User: How does a nanobody grip a site that mixes a strand's backbone hydrogen-bonding groups, greasy aromatic rings and charged side chains? The target is DNA-directed RNA polymerase subunit Rpo11.

Target sequence: MRIIENKENRVVFETEETQTLLNLLVDRLWNEKGIKKVAYGSKHPFLEKMQLLVEGKNIKKSIEKACDSIIKDCNELLKKI

Starting nanobody: QVQLQESGGGLVQAGGSLRLSCAASGSIYRIYYTGWYRQAPGKQRELLASIISDGRINYADSVKDRFTISRDNAKNTVYLQINSLKPEDTAVYYCNSRFLLYNGWIEGYWGQGTQVTVSS

The predicted pose of the binder on its target:
Amino acid sequence: MRIIENKENRVVFETEETQTLLNLLVDRLWNEKGIKKVAYGSKHPFLEKMQLLVEGKNIKKSIEKACDSIIKDCNELLKKI
Amino acid sequence: QVQLQESGGGLVQAGGSLRLSCAASGSIYRIYYTGWYRQAPGKQRELLASIISDGRINYADSVKDRFTISRDNAKNTVYLQINSLKPEDTAVYYCNSRFLLYNGWIEGYWGQGTQVTVSS
């Protein structure tokens, strides 16, 4: 992922990740206090990478928690196999 | 741009009813999901009811006999009818909706919330 906008209440990322992974991250972000808007898409399908937009307060912390939650779930899965 | 606004909260006596509205405006092709949630002070936000694009509806067990979710696609509005209100239902009520826009983007929003206060 690459940051293309980084403001107090708004961050925009460019990513090569699939829509499936973005949906998972977005679902975790919605549980975070202070997040008001999440959007993703691409300007030119097939020609450009996906963009992820997050608006709200404490965005960095919210993304960190969302990522940690995903990693925690993956680690729990690994313990069971 | 899409805008999402809740309304219909207020002060009501126990046993009363309110109808909450979650109105969306903008260049929306499809609403995939709308969920109604509430959060009392010091508590976690709880999902009460949801409706998805194919019309499937889910309710939390705590409210399923008293609350009814419905949708008016012509107005891009989702309603939550809340009946037989109890003081324990006092909270800020929020809607969350996810949209497919005409430009192919998926966007999701929380509204700012509407206060429901139930007096005994």

Reply: It has to shelter nonpolar surface while finding partners for the polar groups it covers. All structures and outcomes here are model predictions, not experimental results. Numbering runs sequentially along each chain, without an antibody scheme.

At the start, the binder's CDR3 loop lies along the target strand running from Lys36 to Gly41, pairing backbone to backbone. The binder's Arg98 and framework Trp110 also rest against target Trp30, on a helix.

User: Does the glycine 108 to valine mutant bind less well than the running best, our starting design?

Reply: Yes, it is predicted to bind less well. Gly108, in CDR3, makes a backbone hydrogen bond with target Val38. With valine, the model cannot place the binder reliably, so there are no new contacts to explain the decline in this sequence. Glycine stays.

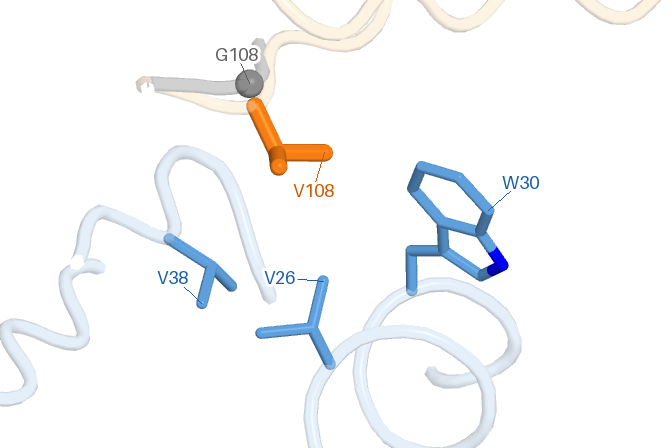
Binder glycine 108 to valine near target Val26, Trp30 and Val38, with the old side chain gray, the new one orange and target residues blue. Dashes in these pictures mark polar contacts in a single prediction; the discussion ignores those that don't recur across predictions.

User: What would you anticipate from arginine 98 to serine?

Reply: A decline in predicted binding. Arg98, also in CDR3, forms a salt bridge with target Asp27 and leans on target Trp30. The mutant has no dependable pose, plausibly because serine lacks both the charge and the reach.

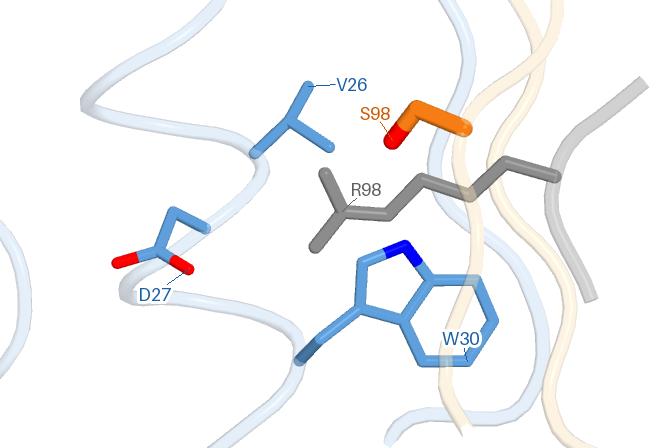
Binder arginine 98 to serine, with target Val26, Asp27 and Trp30.

User: Would glycine 108 to glutamate make the binder better?

Reply: Probably not; it looks worse in the model. Glycine's backbone bond to target Val38 gives way to an uncertain placement. A carboxylate may be poorly suited to the largely nonpolar space beside target Trp30.

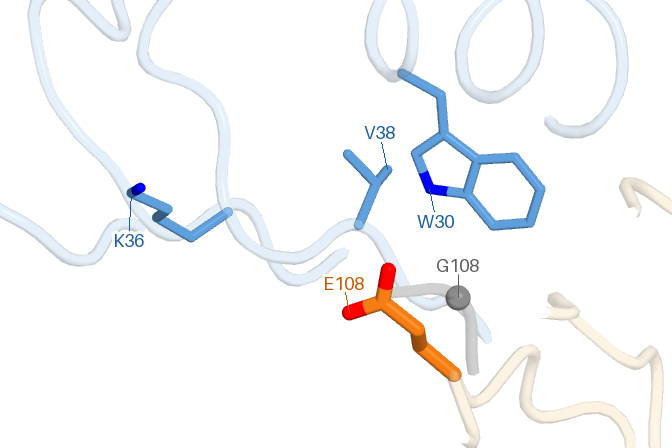
Binder glycine 108 to glutamate, with target Trp30, Lys36 and Val38.

User: Does binding survive isoleucine 106 to glutamine intact?

Reply: Yes, predicted binding is intact. This CDR3 isoleucine pairs its backbone with target Tyr40 and packs against that residue. Glutamine does both and adds another hydrogen bond to Tyr40. The extra bond brings no clear benefit, perhaps because it only replaces one to water, so isoleucine remains.

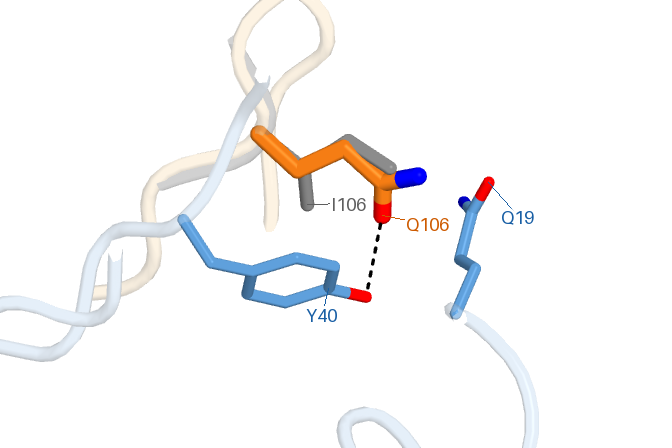
Binder isoleucine 106 to glutamine, with target Gln19 and Tyr40.

User: Gain, loss or no change from glutamate 107 to arginine?

Reply: A predicted loss. Glu107, in CDR3, forms a salt bridge with target Lys37 and sits against target Ala39. The mutant finds no reliable position, likely because reversing the charge turns attraction to the lysine into repulsion.

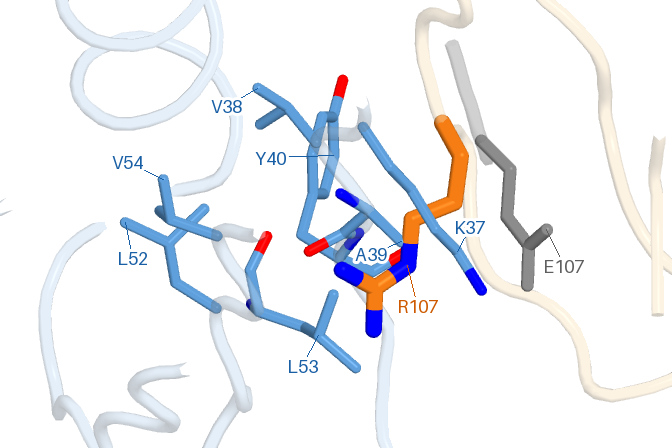
Binder glutamate 107 to arginine, overlaid on the earlier pose, with target Lys37, Val38, Ala39 and Tyr40.

User: Arginine 98 to aspartate: good idea or bad idea for binding?

Reply: Bad idea, by the prediction; binding drops. Arginine's contacts with target Asp27 and Trp30 give way to an unresolved pose. Aspartate is short, like serine, and would also face Asp27 with a like charge.

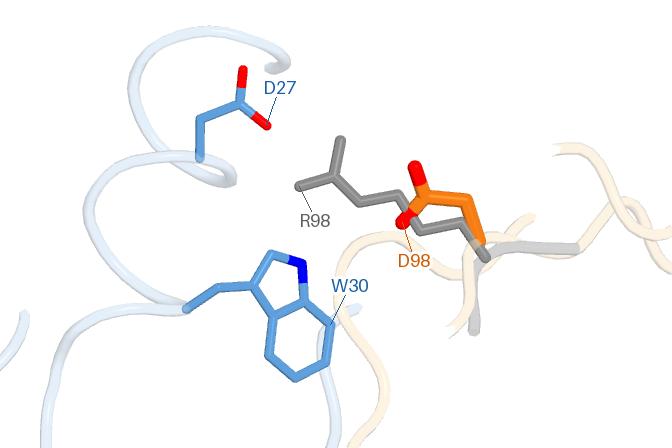
Binder arginine 98 to aspartate, overlaid on the earlier pose, with target Asp27 and Trp30.

User: Does the asparagine 96 to methionine mutant bind less well than the running best?

Reply: Yes, the model expects weaker binding. Asn96, at the base of CDR3, only grazes target Trp30. Methionine might seem a natural partner for that ring, but the mutant cannot be placed with confidence. There may be too little room for a longer side chain.

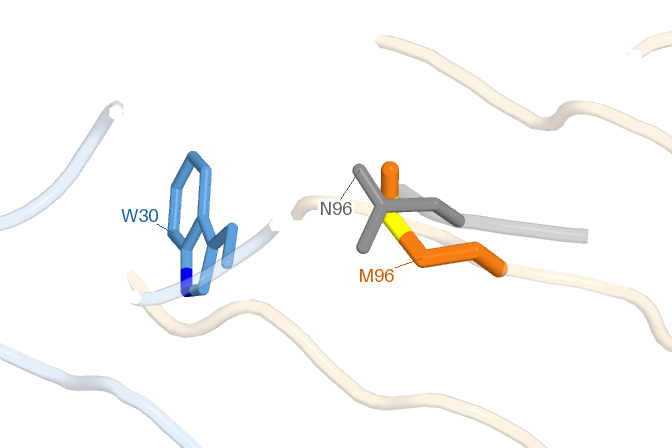
Binder asparagine 96 to methionine, with target Trp30.

User: If you tried tryptophan 105 to valine, what would you expect?

Reply: A computed decline. Trp105, in CDR3, spreads over target Ala39, Tyr40, Gly41, Ser42 and Gln51, and hydrogen-bonds to the backbone of Ser42. No trustworthy pose emerges with valine, which presumably covers too little surface and has no ring NH to donate.

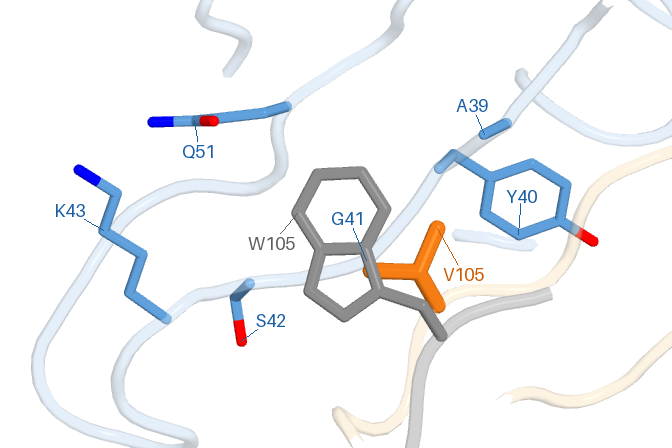
Binder tryptophan 105 to valine, overlaid on the earlier pose, with target Ala39, Tyr40, Gly41, Ser42 and Gln51.

User: Would tyrosine 109 to aspartate improve the binder?

Reply: Probably, yes; predicted binding improves. This CDR3 tyrosine packs against target Lys37 and hydrogen-bonds to it. Aspartate keeps the packing and makes a salt bridge, giving the lysine a second acidic partner alongside binder Glu107, which likely explains the gain.

Binder Glu107 now also packs against Lys37, and the backbone of binder Val2 hydrogen-bonds to it, although binder Trp105 loses its bond to target Ser42. This mutant becomes the running best.

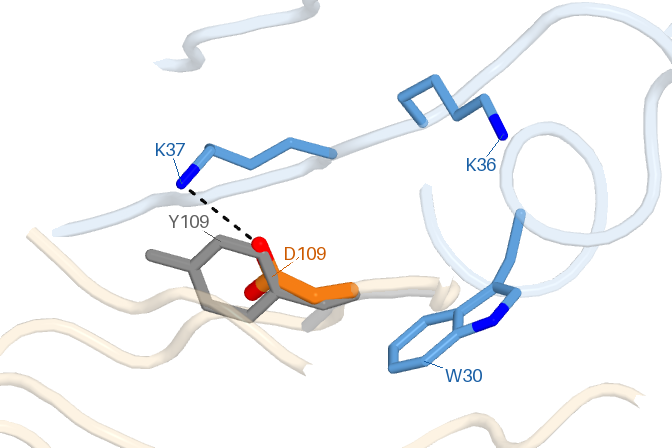
Binder tyrosine 109 to aspartate, with target Trp30, Lys36 and Lys37.

User: How does binding hold up under tyrosine 32 to leucine?

Reply: It holds and improves, according to the model. Neither residue at this CDR1 position touches the target consistently, and the only change at the interface is that binder Asp109 stops packing against target Lys37. The contacts do not explain the gain; an effect on loop shape is one possibility. Leu32 joins Asp109 in the running best.

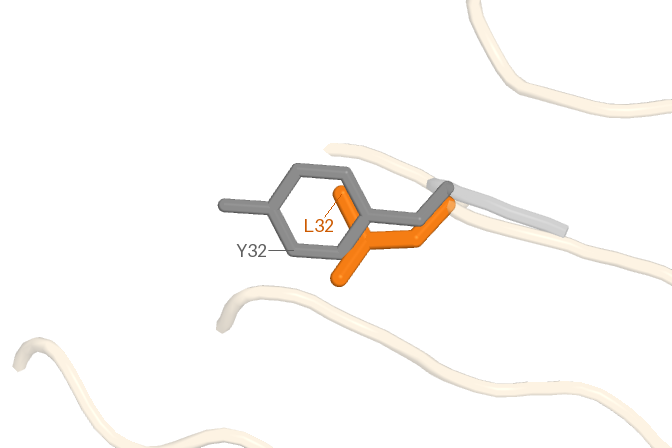
Binder tyrosine 32 to leucine, with no target residue close enough to be drawn.

User: Gain, loss or no change from isoleucine 106 to lysine?

Reply: Essentially no predicted change. Lysine keeps both the backbone bond and the packing with target Tyr40. Taken with glutamine, this suggests the position needs mainly its backbone and some carbon chain against the tyrosine. Isoleucine stays.

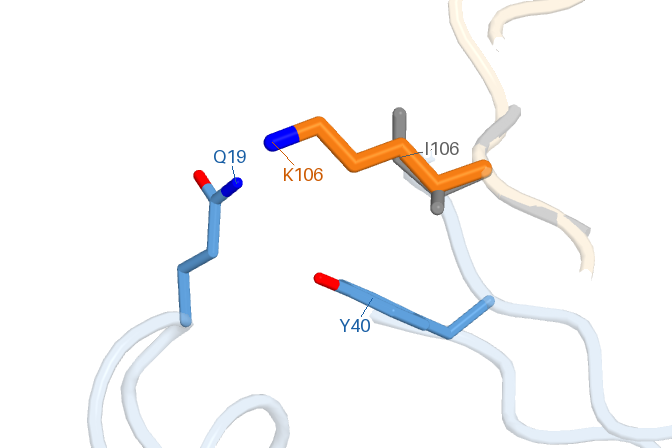
Binder isoleucine 106 to lysine, with target Gln19 and Tyr40.

User: Is arginine 98 to phenylalanine a good idea or a bad one?

Reply: A bad one; predicted binding drops sharply. In the current running best, Arg98 packs against target Trp30 without a steady salt bridge. Phenylalanine could in principle pack there too, yet the binder's placement becomes uncertain. A rigid, neutral ring apparently cannot stand in for a long, flexible cation.

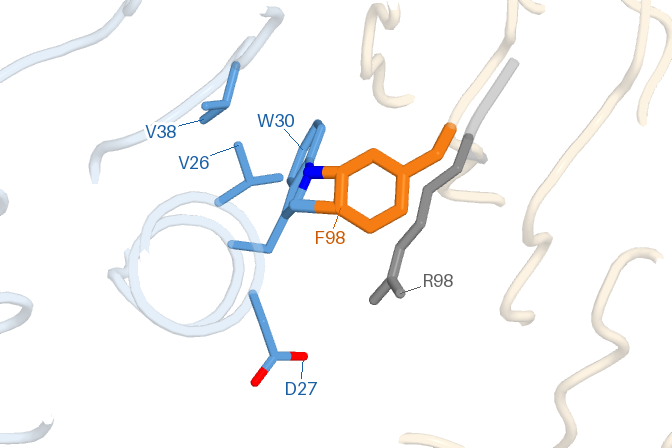
Binder arginine 98 to phenylalanine, with target Val26, Asp27, Trp30 and Val38.

User: With Leu32 and Asp109 in place, does the glycine 108 to valine mutant bind less well than the running best?

Reply: No, it is predicted to bind far better. Valine keeps glycine's backbone bond to target Val38 and adds packing against target Trp30. The binder's framework Tyr37 and its Asn96 also settle against that ring, and its framework Arg45 hydrogen-bonds to target Asn31. Meanwhile binder Arg98 leaves Trp30, and binder Trp110 loses its backbone bond to target Lys36.

Valine seems to complete a nonpolar cluster around Trp30. The same edit fares worse in the starting sequence, so its value depends on context, though we cannot tell whether Leu32, Asp109 or both make the difference. Val108 is carried forward.

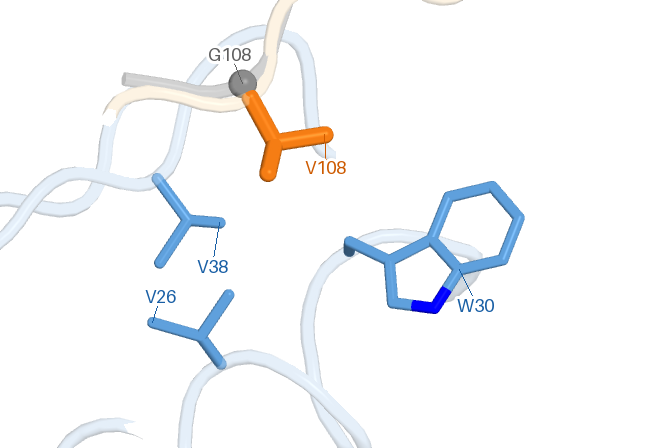
Binder glycine 108 to valine, with target Val26, Trp30 and Val38.

User: What outcome would you anticipate for aspartate 109 to glycine?

Reply: A large decline in modelled binding. The salt bridge to target Lys37 disappears, and glycine merely brushes target Lys36. The binder also loses the contacts from its Val2 to target Lys37, its Tyr37 to target Trp30 and its Arg45 to target Asn31. New packing of binder Tyr33 on target Trp30 and binder Val108 on target Val26 does not compensate. The aspartate appears to steady the whole arrangement, and it stays.

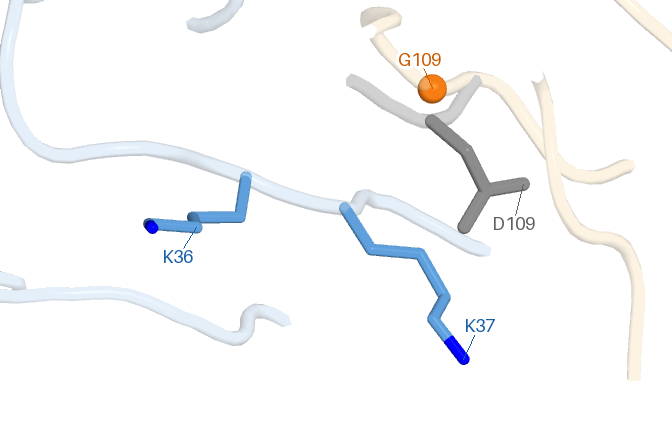
Binder aspartate 109 to glycine, with target Lys36 and Lys37.

User: Would arginine 30 to glutamate make the binder better?

Reply: Probably not; the prediction looks unchanged. Neither side chain at this CDR1 position makes a lasting target contact, which is probably why a charge reversal matters so little here. Arginine is retained.

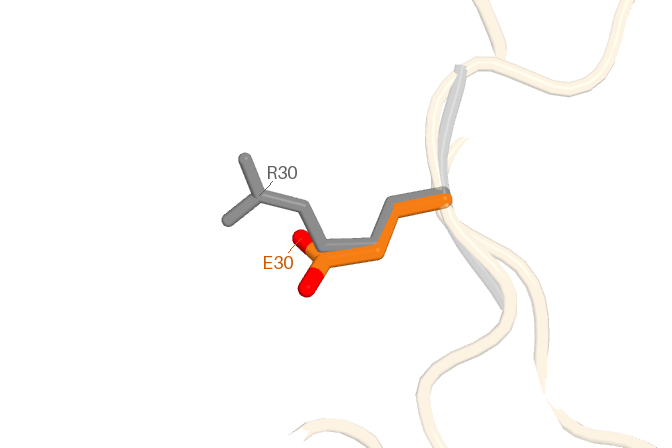
Binder arginine 30 to glutamate, with no target residue close enough to be drawn.

User: Does binding come through arginine 98 to methionine intact?

Reply: No, it weakens in the model. Arg98 now hydrogen-bonds to target Asn23, on the helix. Methionine offers much of arginine's length but holds no steady contact with the target, which suggests that the charged, hydrogen-donating tip matters.

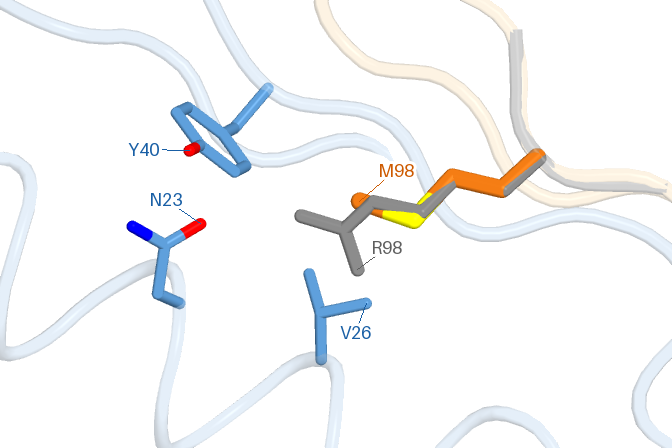
Binder arginine 98 to methionine, with target Asn23, Val26 and Tyr40.

User: Gain, loss or no change from arginine 98 to glycine?

Reply: A large predicted loss. Removing the side chain removes the means of reaching target Asn23, and no convincing pose remains. Glycine may also loosen CDR3, which could explain a steeper fall than with methionine.

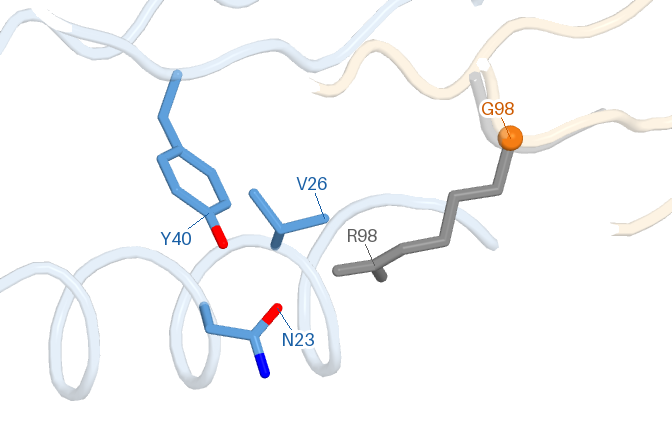
Binder arginine 98 to glycine, overlaid on the earlier pose, with target Asn23, Val26 and Tyr40.

User: Valine 108 to isoleucine: good idea or bad idea?

Reply: Neither, really; predicted binding holds steady. Isoleucine reproduces valine's packing on target Trp30 and its backbone bond to target Val38. Both are branched and nonpolar, and the extra carbon seems to add little. The running best keeps valine.

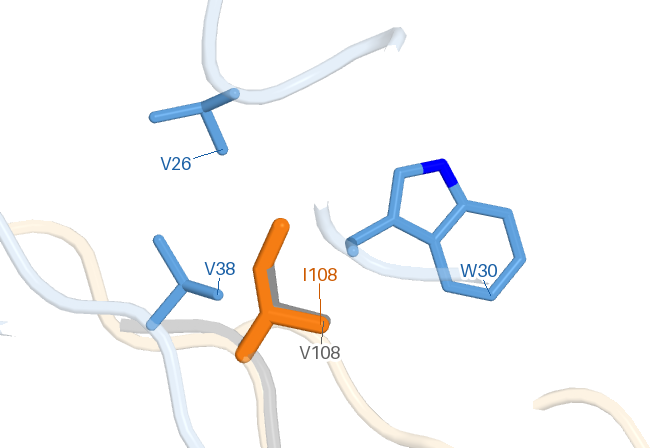
Binder valine 108 to isoleucine, with target Val26, Trp30 and Val38.

User: Does the asparagine 96 to tyrosine mutant bind less well than the running best?

Reply: Yes, far less well by the prediction. Asn96 now packs against target Trp30, whereas tyrosine leaves the binder without a reliable placement. As with methionine, a larger side chain probably crowds the space around that ring.

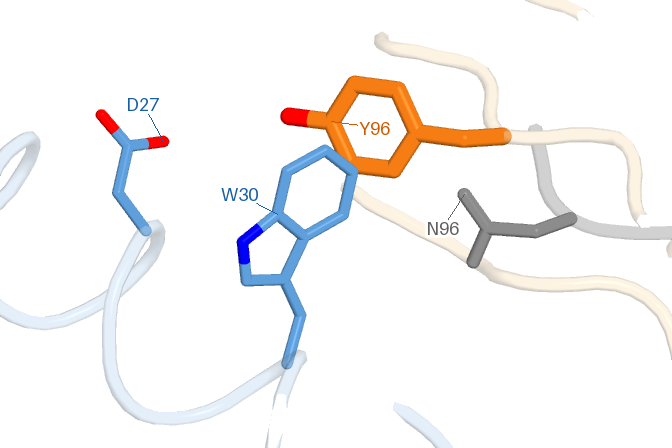
Binder asparagine 96 to tyrosine, with target Asp27 and Trp30.

User: Which design comes out best overall?

Reply: The one combining tyrosine 32 to leucine, glycine 108 to valine and tyrosine 109 to aspartate. It is predicted to bind far better than the start, with a confidently modelled interface.

Final nanobody: QVQLQESGGGLVQAGGSLRLSCAASGSIYRILYTGWYRQAPGKQRELLASIISDGRINYADSVKDRFTISRDNAKNTVYLQINSLKPEDTAVYYCNSRFLLYNGWIEVDWGQGTQVTVSS

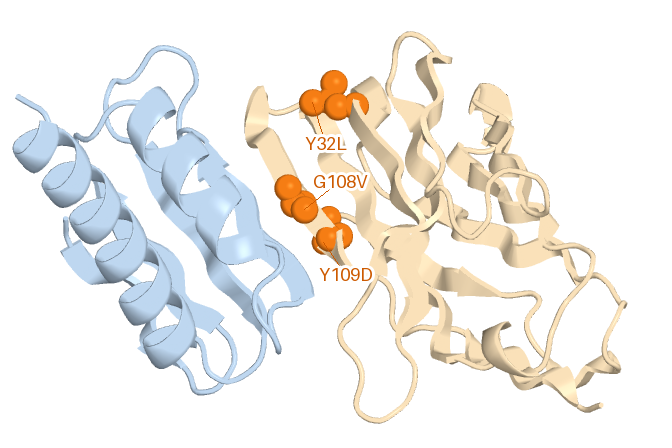
The whole final complex, with the target pale blue, the binder pale orange and the side chains that differ from the start as orange spheres.

User: What does this target want from a binder?

Reply: The predictions favor a loop that pairs with the target's strand. In the final model, binder residues 106, 108 and 110 bond through their backbones to target Tyr40, Val38 and Lys36. Binder Trp105 adds a broad aromatic face over target Ala39 to Gly41 and Gln51, while position 106 accepts isoleucine, glutamine or lysine.

They favor enclosing target Trp30 with the binder's Tyr37, Trp110, a compact Asn96 and valine or isoleucine at 108. That branched side chain is favored with Leu32 and Asp109 already present, although the benefit of Leu32 itself is unexplained.

They also favor acidic side chains at binder positions 107 and 109 to hold target Lys37, and arginine at 98 to reach the helix, where it outperforms every replacement tried. The things to avoid are a positive charge at 107, loss of the acid at 109, glutamate at 108, extra bulk at 96 and a small side chain at 105.